# Mutational analysis of a minibinder against an HNH endonuclease domain protein

The target is an HNH endonuclease domain protein, a member of a family known for cutting DNA.

Target sequence: MENEIWKDVVGLEGFYKVSNLGRVLNANTKKIRKLVKDKDGYYQLVLMKNGKRVYPKVHRLVAEAFLKNPDLLPVVNHKNENKTDNRPENLEWCTTEYNNSYGSRVRGVLQFNLDGSLVKKYQSISSAAKENKMDIKTLYRWCQKVGGIGCGYKWYFEDEMIGG

The binder is a helical miniprotein of 78 residues.

Starting sequence: SSEEMRAKLEKILEGNEFKEEVLEELMGMFEEIANASEDDRETLMQLAKAILANYFDDDKLTDEEVDRILKEFEEAFQ

Structure prediction before any mutation:
């Protein structure tokens, strides 16, 4: 038997519990609640809160119960990109921007001097923005212009330079 | 219609100890599905199936009641 640990669903203490394996139970009857995949592939379910139906995502319930969020980050990301793997070790609190650029959505970024010499290749726009202390949206716009000039450099998405 | 669905559910749930609770929940779900966009309707139907399964597991519906209710929902939105 796996070591399944159960904690209260945050905000529904005494009514539901969530486990480190991504299961949810009715705390009174001890019966497991049925999970459903949403259109994006995330697990969700129906729970009752104050007499009203709510449709929470399982990964958020797990993260709220098992992971601290001192910076009050708004989004939960799946580290291995498997949307059905809701174990706490696969989850992290993050910003919307980080989540949107994570994994298969991540595009390489190239930084060039104005003279055309390469300065550095970054694995993502997020990492390029962090290292250069830039706003991600601003850097994204420069990359979209194909060689947009910002902070004294030219910025490209790597995938727009391949083949050419 | 909601009126027709309510009548069908009341008949299915006749004699059920939890009729009032279950009926209210199912009518709320029916109306939510009826008003949903096409993109959201399938997910809401799956959530309705989950509600029925949860009621069965909680001993508030029999398997026959679940099957009959599910049939009515599927026919209403076909």
């Amino acid at each position: 038997m796996e070591n399944e640990i159960w904690k209260d669903v945050v905000g529904l203490e005494g009514f539901y519990k969530v486990s480190n394996l991504g299961r949810v139970l009715n705390a009174n009857t001890k019966k497991i609640r049925k999970l459903v995949k949403d259109k994006d592939g995330y697990y969700q379910l129906v729970l009752m809160k104050n007499g009203k139906r709510v449709y929470p995502k399982v990964h958020r319930l797990v993260a709220e119960a098992f992971l601290k969020n001192p910076d009050l980050l708004p989004v939960v990301n799946h580290k291995n990109e498997n949307k059905t793997d809701n174990r706490p070790e696969n989850l992290e609190w993050c910003t919307t921007e980080y989540n949107n650029s994570y994994g298969s959505r991540v595009r390489g970024v190239l930084q060039f001097n104005l003279d055309g010499s390469l300065v550095k290749k970054y694995q993502s726009i997020s990492s390029a923005a962090k290292e250069n202390k830039m706003d991600i949206k601003t850097l994204y716009r420069w990359c979209q212009k194909v060689g947009g000039i910002g902070c004294g450099y030219k910025w490209y998405f790597e995938d727009e330079m391949i083949g050419g | 219609s909601s009126e027709e669905m309510r009548a069908k559910l009341e008949k299915i749930l006749e004699g059920n100890e939890f009729k009032e609770e279950v009926l209210e929940e199912l009518m709320g779900m029916f109306e939510e599905i009826a008003n949903a966009s096409e993109d959201d309707r399938e997910t809401l139907m799956q959530l309705a199936k989950a509600i029925l399964a949860n009621y069965f597991d909680d001993d508030k519906l029999t398997d026959e009641e679940v099957d009959r209710i599910l049939k009515e929902f599927e026919e209403a939105f076909q």

The target site is formed by β-strands and neighbouring loops. It combines basic side chains, including Arg33, Lys34, Lys39 and Arg53, with the more hydrophobic surface of Val36, Leu45, Val46 and Tyr55. In the starting design, the binder's second helix faces target Arg53 and Tyr55, while its third helix runs across the rest of the site. All structures and effects on binding described here are computed from a model's predictions of the interface, and none is measured. Each mutant is compared with the parent sequence, meaning the best design at that point.

(1) Asn54Glu alters a third-helix residue that lies against target Arg33 and hydrogen-bonds to the backbone of target Lys34. The change seems to hurt predicted binding severely and is discarded. The model cannot place this mutant reliably on the target. A plausible cause is that glutamate lacks the hydrogen-bond donor of the asparagine amide, a loss that attraction to nearby basic residues may not offset.

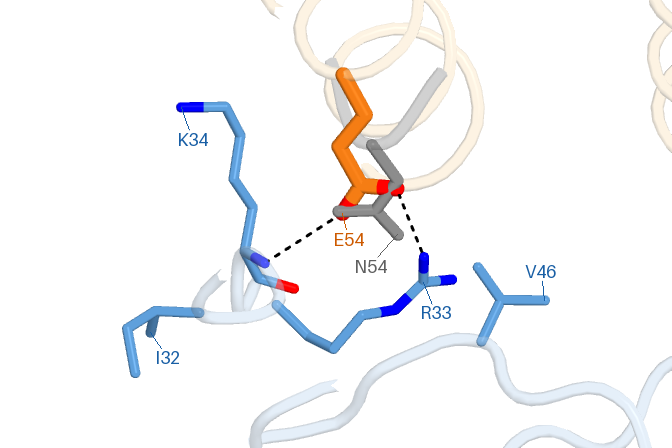
Asn54Glu is shown with the old side chain in gray, the new one in orange, and target Ile32, Arg33, Lys34 and Val46 in blue. Here and below, any dashes link polar atoms that lie close in one sampled model; the discussion ignores those that don't recur across predictions.

(2) Gln46Asn + Leu47Glu changes two neighbours in the third helix: Gln46 touches target Val36, and Leu47 sits among target Val36, Gln44, Leu45 and Tyr55. Under these mutations, predicted binding is far worse, and the parent sequence stands. No well-defined complex emerges. Burying a carboxylate in a largely nonpolar patch is probably costly, although the two mutations cannot be separated here.

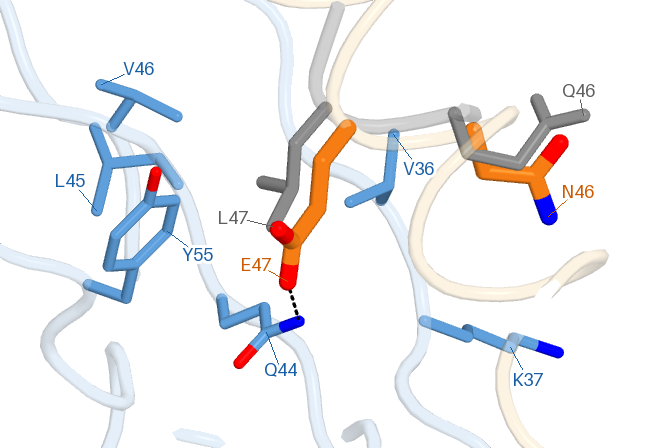
Gln46Asn + Leu47Glu is shown with target Val36, Lys37, Gln44, Leu45, Val46 and Tyr55.

(3) Phe30Tyr adds a hydroxyl to a second-helix residue that has no consistent contact with the target. In simulations of the complex, this mutant is predicted to bind more favorably than the parent sequence, and the mutation is carried forward. Tyr30 also makes no lasting contact, so the interface does not explain the gain. An indirect effect on the arrangement of the binder's helices is possible.

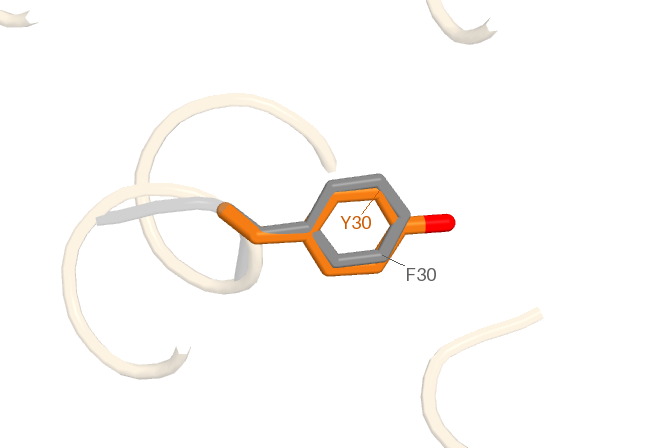
Phe30Tyr is shown with no target residue close enough to be drawn.

(4) Glu25Lys reverses the charge of a second-helix residue that rests against target Arg53, forming a salt bridge and a backbone hydrogen bond with it. With lysine in place, the binder is predicted to bind far more loosely, and the mutation is dropped. Its position on the target becomes uncertain, plausibly because two positive side chains now face each other.

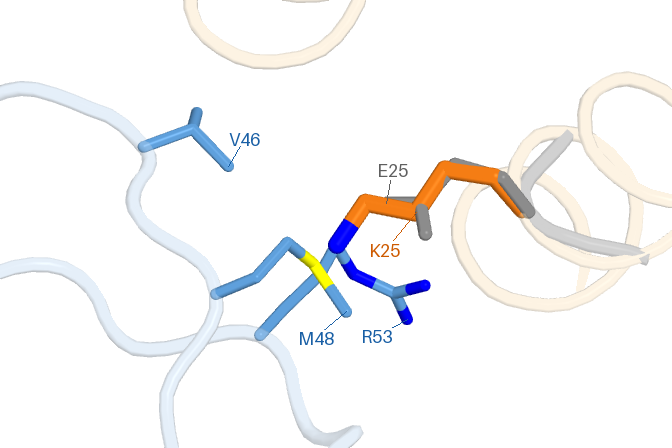
Glu25Lys is laid onto the earlier design's pose beside target Val46, Met48 and Arg53.

(5) Asn54Asp puts a carboxylate of similar size in place of the amide that meets target Arg33 and the Lys34 backbone. The change seems to do great harm to predicted binding and is not kept. As with glutamate, no dependable binding mode is found. Because aspartate preserves the length of asparagine, the two results suggest that this position needs the neutral, hydrogen-donating amide.

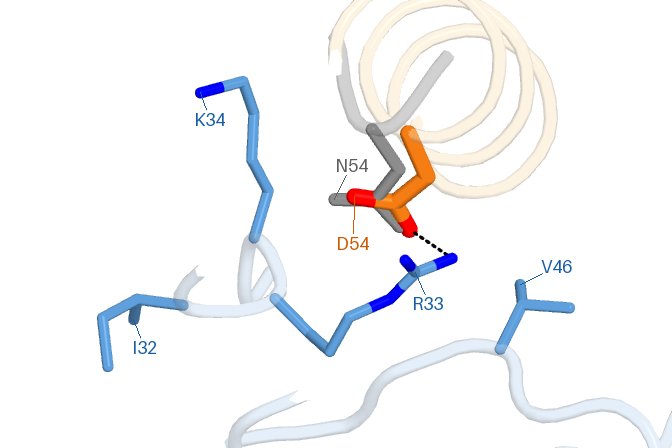
Asn54Asp is shown with target Ile32, Arg33, Lys34 and Val46.

(6) Glu25Asn replaces the glutamate paired with target Arg53 by a shorter, neutral amide. Under this mutation, predicted binding is better, and the mutant becomes the parent sequence. Asn25 hydrogen-bonds to target Arg53 and lies against both it and Met48. Elsewhere, binder Met29 reaches target Tyr55, binder Asp39 meets target Lys39, and binder Thr43 hydrogen-bonds to that lysine's backbone. The salt bridge at position 25 is thus dispensable, perhaps because a compact amide lets both helices settle better on the site.

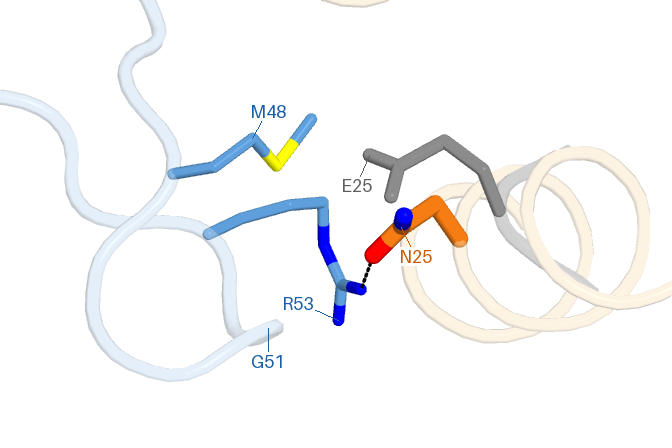
Glu25Asn is shown with target Met48, Gly51 and Arg53.

(7) Glu24Lys + Ile51Leu combines mutations at a second-helix residue that grazes target Arg53 and a third-helix residue that contacts target Val46 and Arg53. The simulated mutant is predicted to bind more favorably than the parent sequence, and both mutations are retained. Lys24 only brushes target Gly51 and Arg53, Leu51 keeps the contact with Val46, and binder Leu44 gains one with target Ile162. Improved nonpolar fit may contribute, but neither mutation can be credited alone.

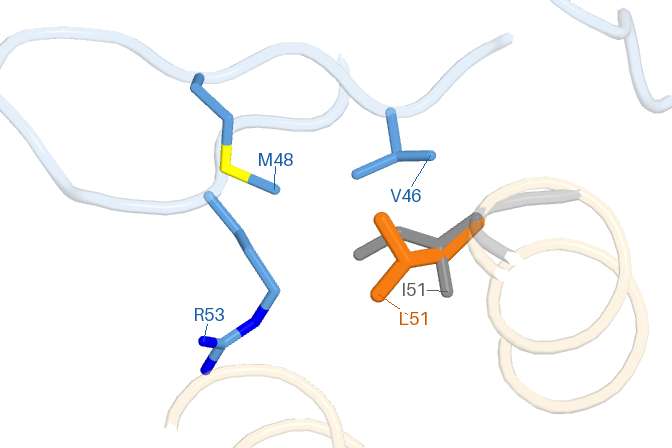
Ile51Leu is shown with target Val46, Met48 and Arg53, with the old binder laid onto the new pose.

(8) Thr43Tyr enlarges a third-helix residue that touches target Asp38 and hydrogen-bonds to the backbone of target Lys39. Once tyrosine is introduced, the binder is expected to bind more loosely, so threonine stays. Tyr43 contacts target Asp38 and Gln44 but lacks the hydrogen bond. Binder Asp39, Leu44 and Leu47 also lose their respective contacts with target Lys39, Ile162 and Gln44, suggesting that the ring props this end of the helix away from the site.

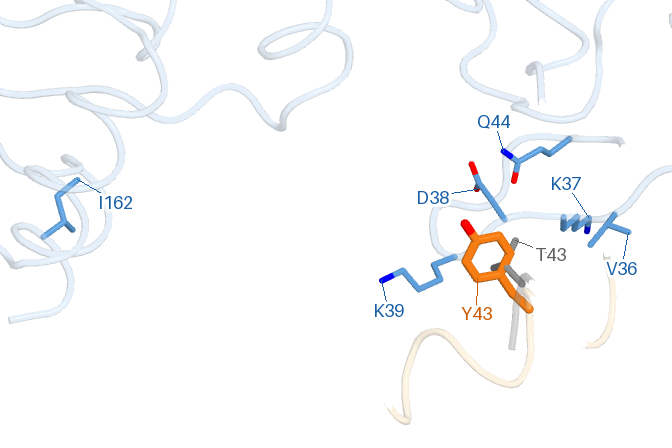
Thr43Tyr is shown with target Val36, Lys37, Asp38, Lys39, Gln44 and Ile162.

(9) Leu44Asp + Asp58Tyr alters two distant points on the third helix. Leu44 touches target Ile162, while Asp58 hydrogen-bonds to target Asn26 and Thr29 and forms a salt bridge with Arg33. The pair appears to damage predicted binding greatly and is rejected. The model finds no convincing arrangement of the complex. Loss of the hydrophobic contact, the polar network or both could be responsible.

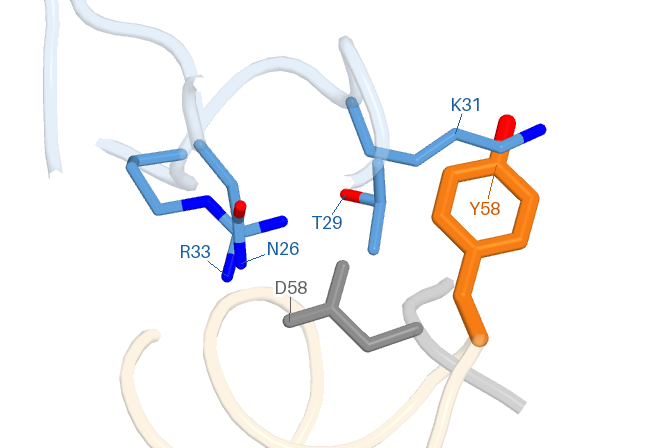
Asp58Tyr is laid onto the earlier design's pose beside target Asn26, Thr29, Lys31 and Arg33.

(10) Asp58Gly removes the side chain that links the binder to target Asn26, Thr29 and Arg33. Under this mutation, computed binding is far worse, and the parent sequence is unchanged. Gly58 has no persistent partner, and binder Asn25 and Leu44 lose touch with target Met48 and Ile162, respectively. These distant losses suggest that the aspartate helps to orient the whole binder, although glycine may also destabilize the helix.

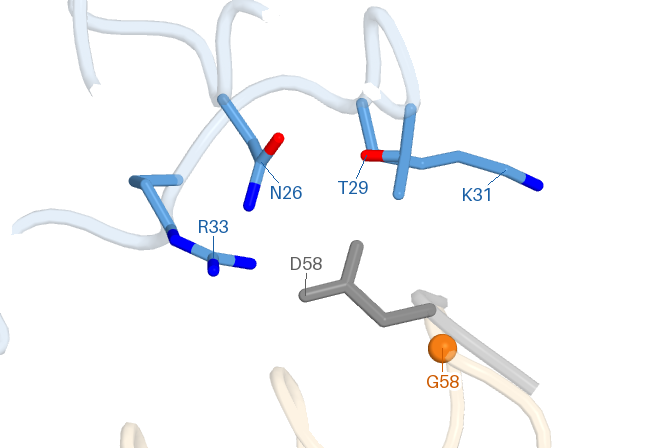
Asp58Gly is shown with target Asn26, Thr29, Lys31 and Arg33.

(11) Lys24Pro + Asp58Glu replaces a lysine that skims target Gly51 and Arg53 and lengthens the acid held by target Asn26, Thr29 and Arg33. In simulations, the mutant is predicted to bind less favorably than the parent sequence and is set aside. Pro24 remains at the fringe of Arg53, while Glu58 keeps the bonds to Asn26 and Arg33 but loses Thr29. Binder Asp57 gains a salt bridge to target Arg33, binder Asn25 trades its Met48 contact for a backbone hydrogen bond with Arg53, and binder Asn54 loses its bond to the Lys34 backbone. The longer acid may fit poorly, or proline may distort the second helix.

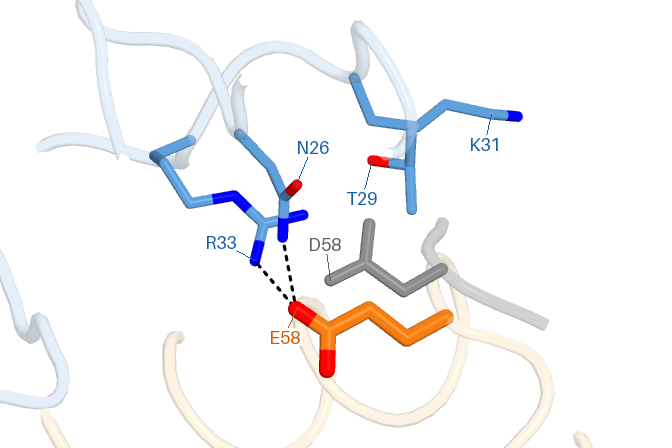
Asp58Glu is shown with target Asn26, Thr29, Lys31 and Arg33.

(12) Asn25Trp puts a large aromatic group in place of the amide that touches target Met48 and hydrogen-bonds to Arg53. With tryptophan present, the binder is predicted to bind much more loosely, and asparagine is kept. Trp25 nevertheless spreads over target Met48, Gly51, Lys52 and Arg53, and binder Gly28 gains a backbone hydrogen bond with Arg53. The contacts do not readily explain so large a decline, though the bulky ring may be a poor substitute for the lost asparagine hydrogen bond.

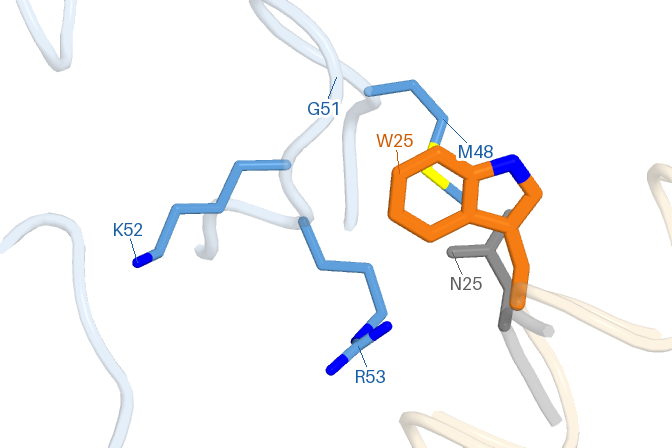
Asn25Trp is shown with target Met48, Gly51, Lys52 and Arg53.

(13) Leu51Met substitutes a longer, more flexible side chain for the leucine resting on target Val46. The change seems to do essentially nothing to predicted binding, so leucine remains. Met51 reaches target Met48 and Arg53 as well as Val46. The cost of ordering a flexible side chain may cancel the benefit of this wider contact.

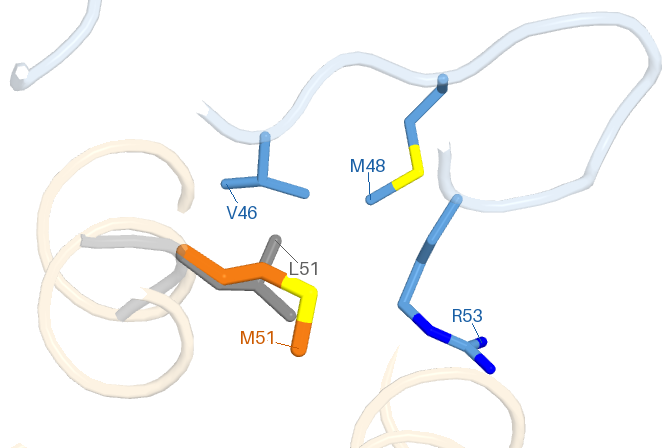
Leu51Met is shown with target Val46, Met48 and Arg53.

(14) Asp58Ser exchanges the carboxylate that engages target Asn26, Thr29 and Arg33 for a small hydroxyl group. Under this mutation, modelled binding is far worse, and it is not carried forward. Ser58 makes no stable contact, and binder Asn25, Leu44 and Asn54 lose their respective links to target Met48, Ile162 and the Lys34 backbone. Since serine fares as poorly as glycine, the missing carboxylate is a likelier explanation than backbone flexibility alone.

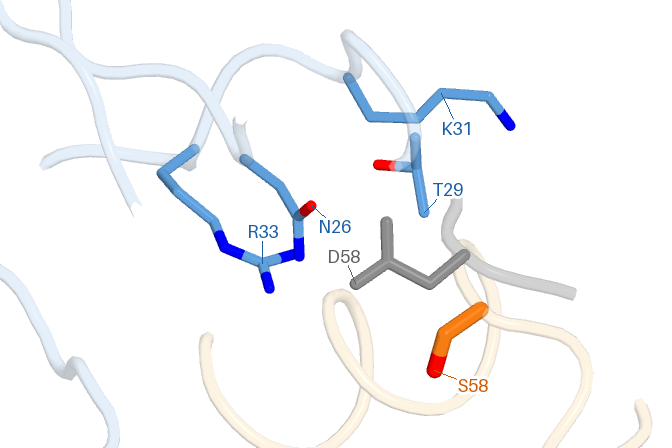
Asp58Ser is shown with target Asn26, Thr29, Lys31 and Arg33.

(15) Glu32Gln neutralizes a second-helix residue that forms a salt bridge with target Arg53 and both touches and hydrogen-bonds to target Tyr55. In the simulated complex, the mutant is predicted to bind less favorably than the parent sequence, which is retained. Gln32 preserves both interactions with Tyr55 but loses the salt bridge. As the two side chains are nearly the same shape, the decline probably reflects the missing charge.

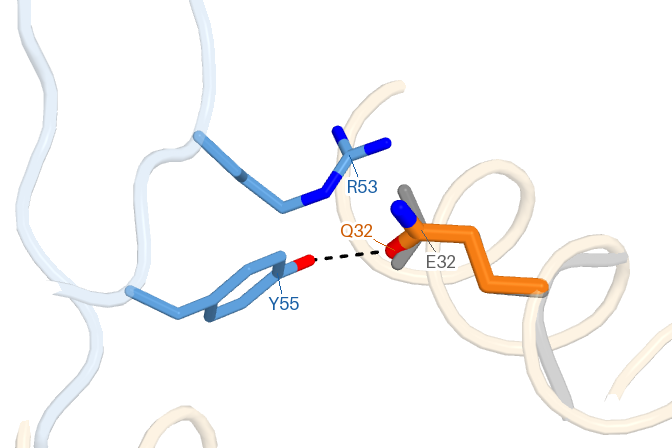
Glu32Gln is shown with target Arg53 and Tyr55.

(16) Leu47Lys places a positive charge where leucine nestles among target Val36, Gln44, Leu45 and Tyr55. Once this mutation is made, the binder is expected to bind far more loosely, and the mutant is discarded. No trustworthy placement on the target is obtained. The amino group would probably have to shed water to enter this patch, and the surrounding basic residues may also repel it.

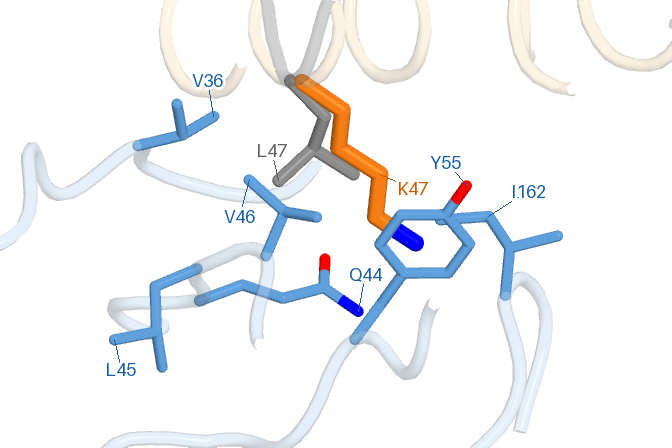
Leu47Lys is laid onto the earlier design's pose beside target Val36, Gln44, Leu45, Val46, Tyr55 and Ile162.

(17) Leu47Ala trims the same leucine, in contact with target Val36, Gln44, Leu45 and Tyr55, to a methyl group. The change appears to hurt predicted binding badly, and leucine is kept. Ala47 makes only glancing contact with target Val36, Val46 and Tyr55. Binder Asn25 gains a backbone hydrogen bond with target Arg53, but binder Asp39 and Thr43 lose their links to target Lys39, and binder Leu44 parts from target Ile162. The position apparently needs enough bulk to fill the patch, as well as nonpolar character.

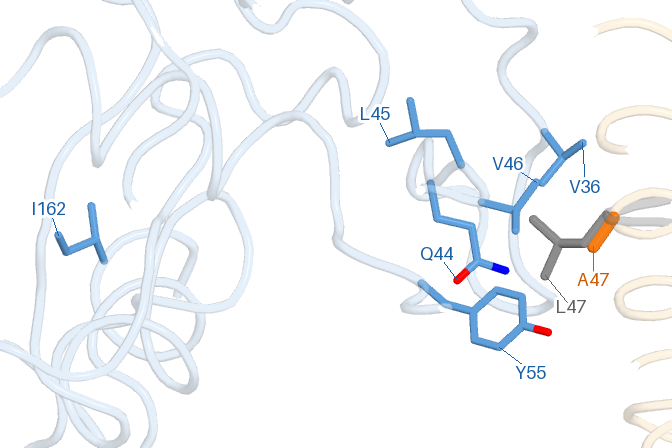
Leu47Ala is shown with target Val36, Gln44, Leu45, Val46, Tyr55 and Ile162.

(18) Glu32Arg reverses the charge of the glutamate that engages target Arg53 and Tyr55. Under this mutation, predicted binding is far worse, and the parent sequence stands. The model no longer settles on a credible complex. Repulsion from target Arg53 is a likely cause, consistent with the smaller penalty for neutral glutamine.

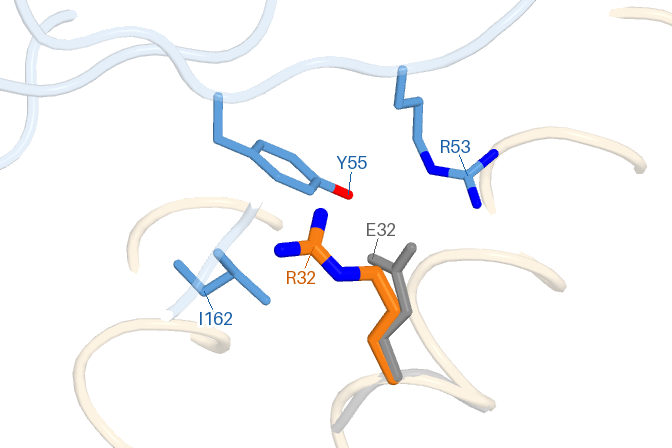
Glu32Arg is laid onto the earlier design's pose beside target Arg53, Tyr55 and Ile162.

The best design overall is mutant 7, which carries Glu24Lys + Glu25Asn + Phe30Tyr + Ile51Leu. Its predicted binding is far better than that of the starting design, and its interface is modelled with confidence.

Final sequence: SSEEMRAKLEKILEGNEFKEEVLKNLMGMYEEIANASEDDRETLMQLAKALLANYFDDDKLTDEEVDRILKEFEEAFQ

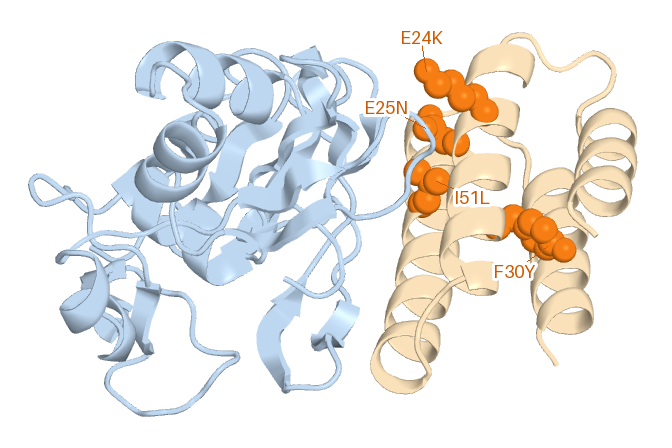
The final complex is shown with the target in pale blue, the binder in pale orange, and the side chains that differ from the start as orange spheres.

Against this target, the predictions favor a binder with a hydrophobic centre flanked by precisely placed polar groups. Binder position 47 needs a substantial nonpolar side chain, here leucine, against target Val36, Leu45 and Tyr55, whereas position 51 accepts leucine or methionine over target Val46. Two binder acids meet the target's arginines: Glu32 pairs with Arg53, and Asp58 pairs with Arg33 while hydrogen-bonding to target Asn26 and Thr29. Neutral asparagine is preferred at binder position 54, facing the target's Lys34 backbone, and at position 25, beside target Met48 and Arg53. Threonine suits position 43, and tyrosine is favored over phenylalanine at position 30 for reasons the contacts do not reveal.

The predictions disfavor positive charge at binder positions 25, 32 and 47, large aromatic groups at 25 and 43, a very small side chain at 47, and removal of the acid at 32 or 58. They also disfavor either acid at 54, so even on this basic surface, negative charge is expected to help only where the local geometry and hydrogen bonding suit it.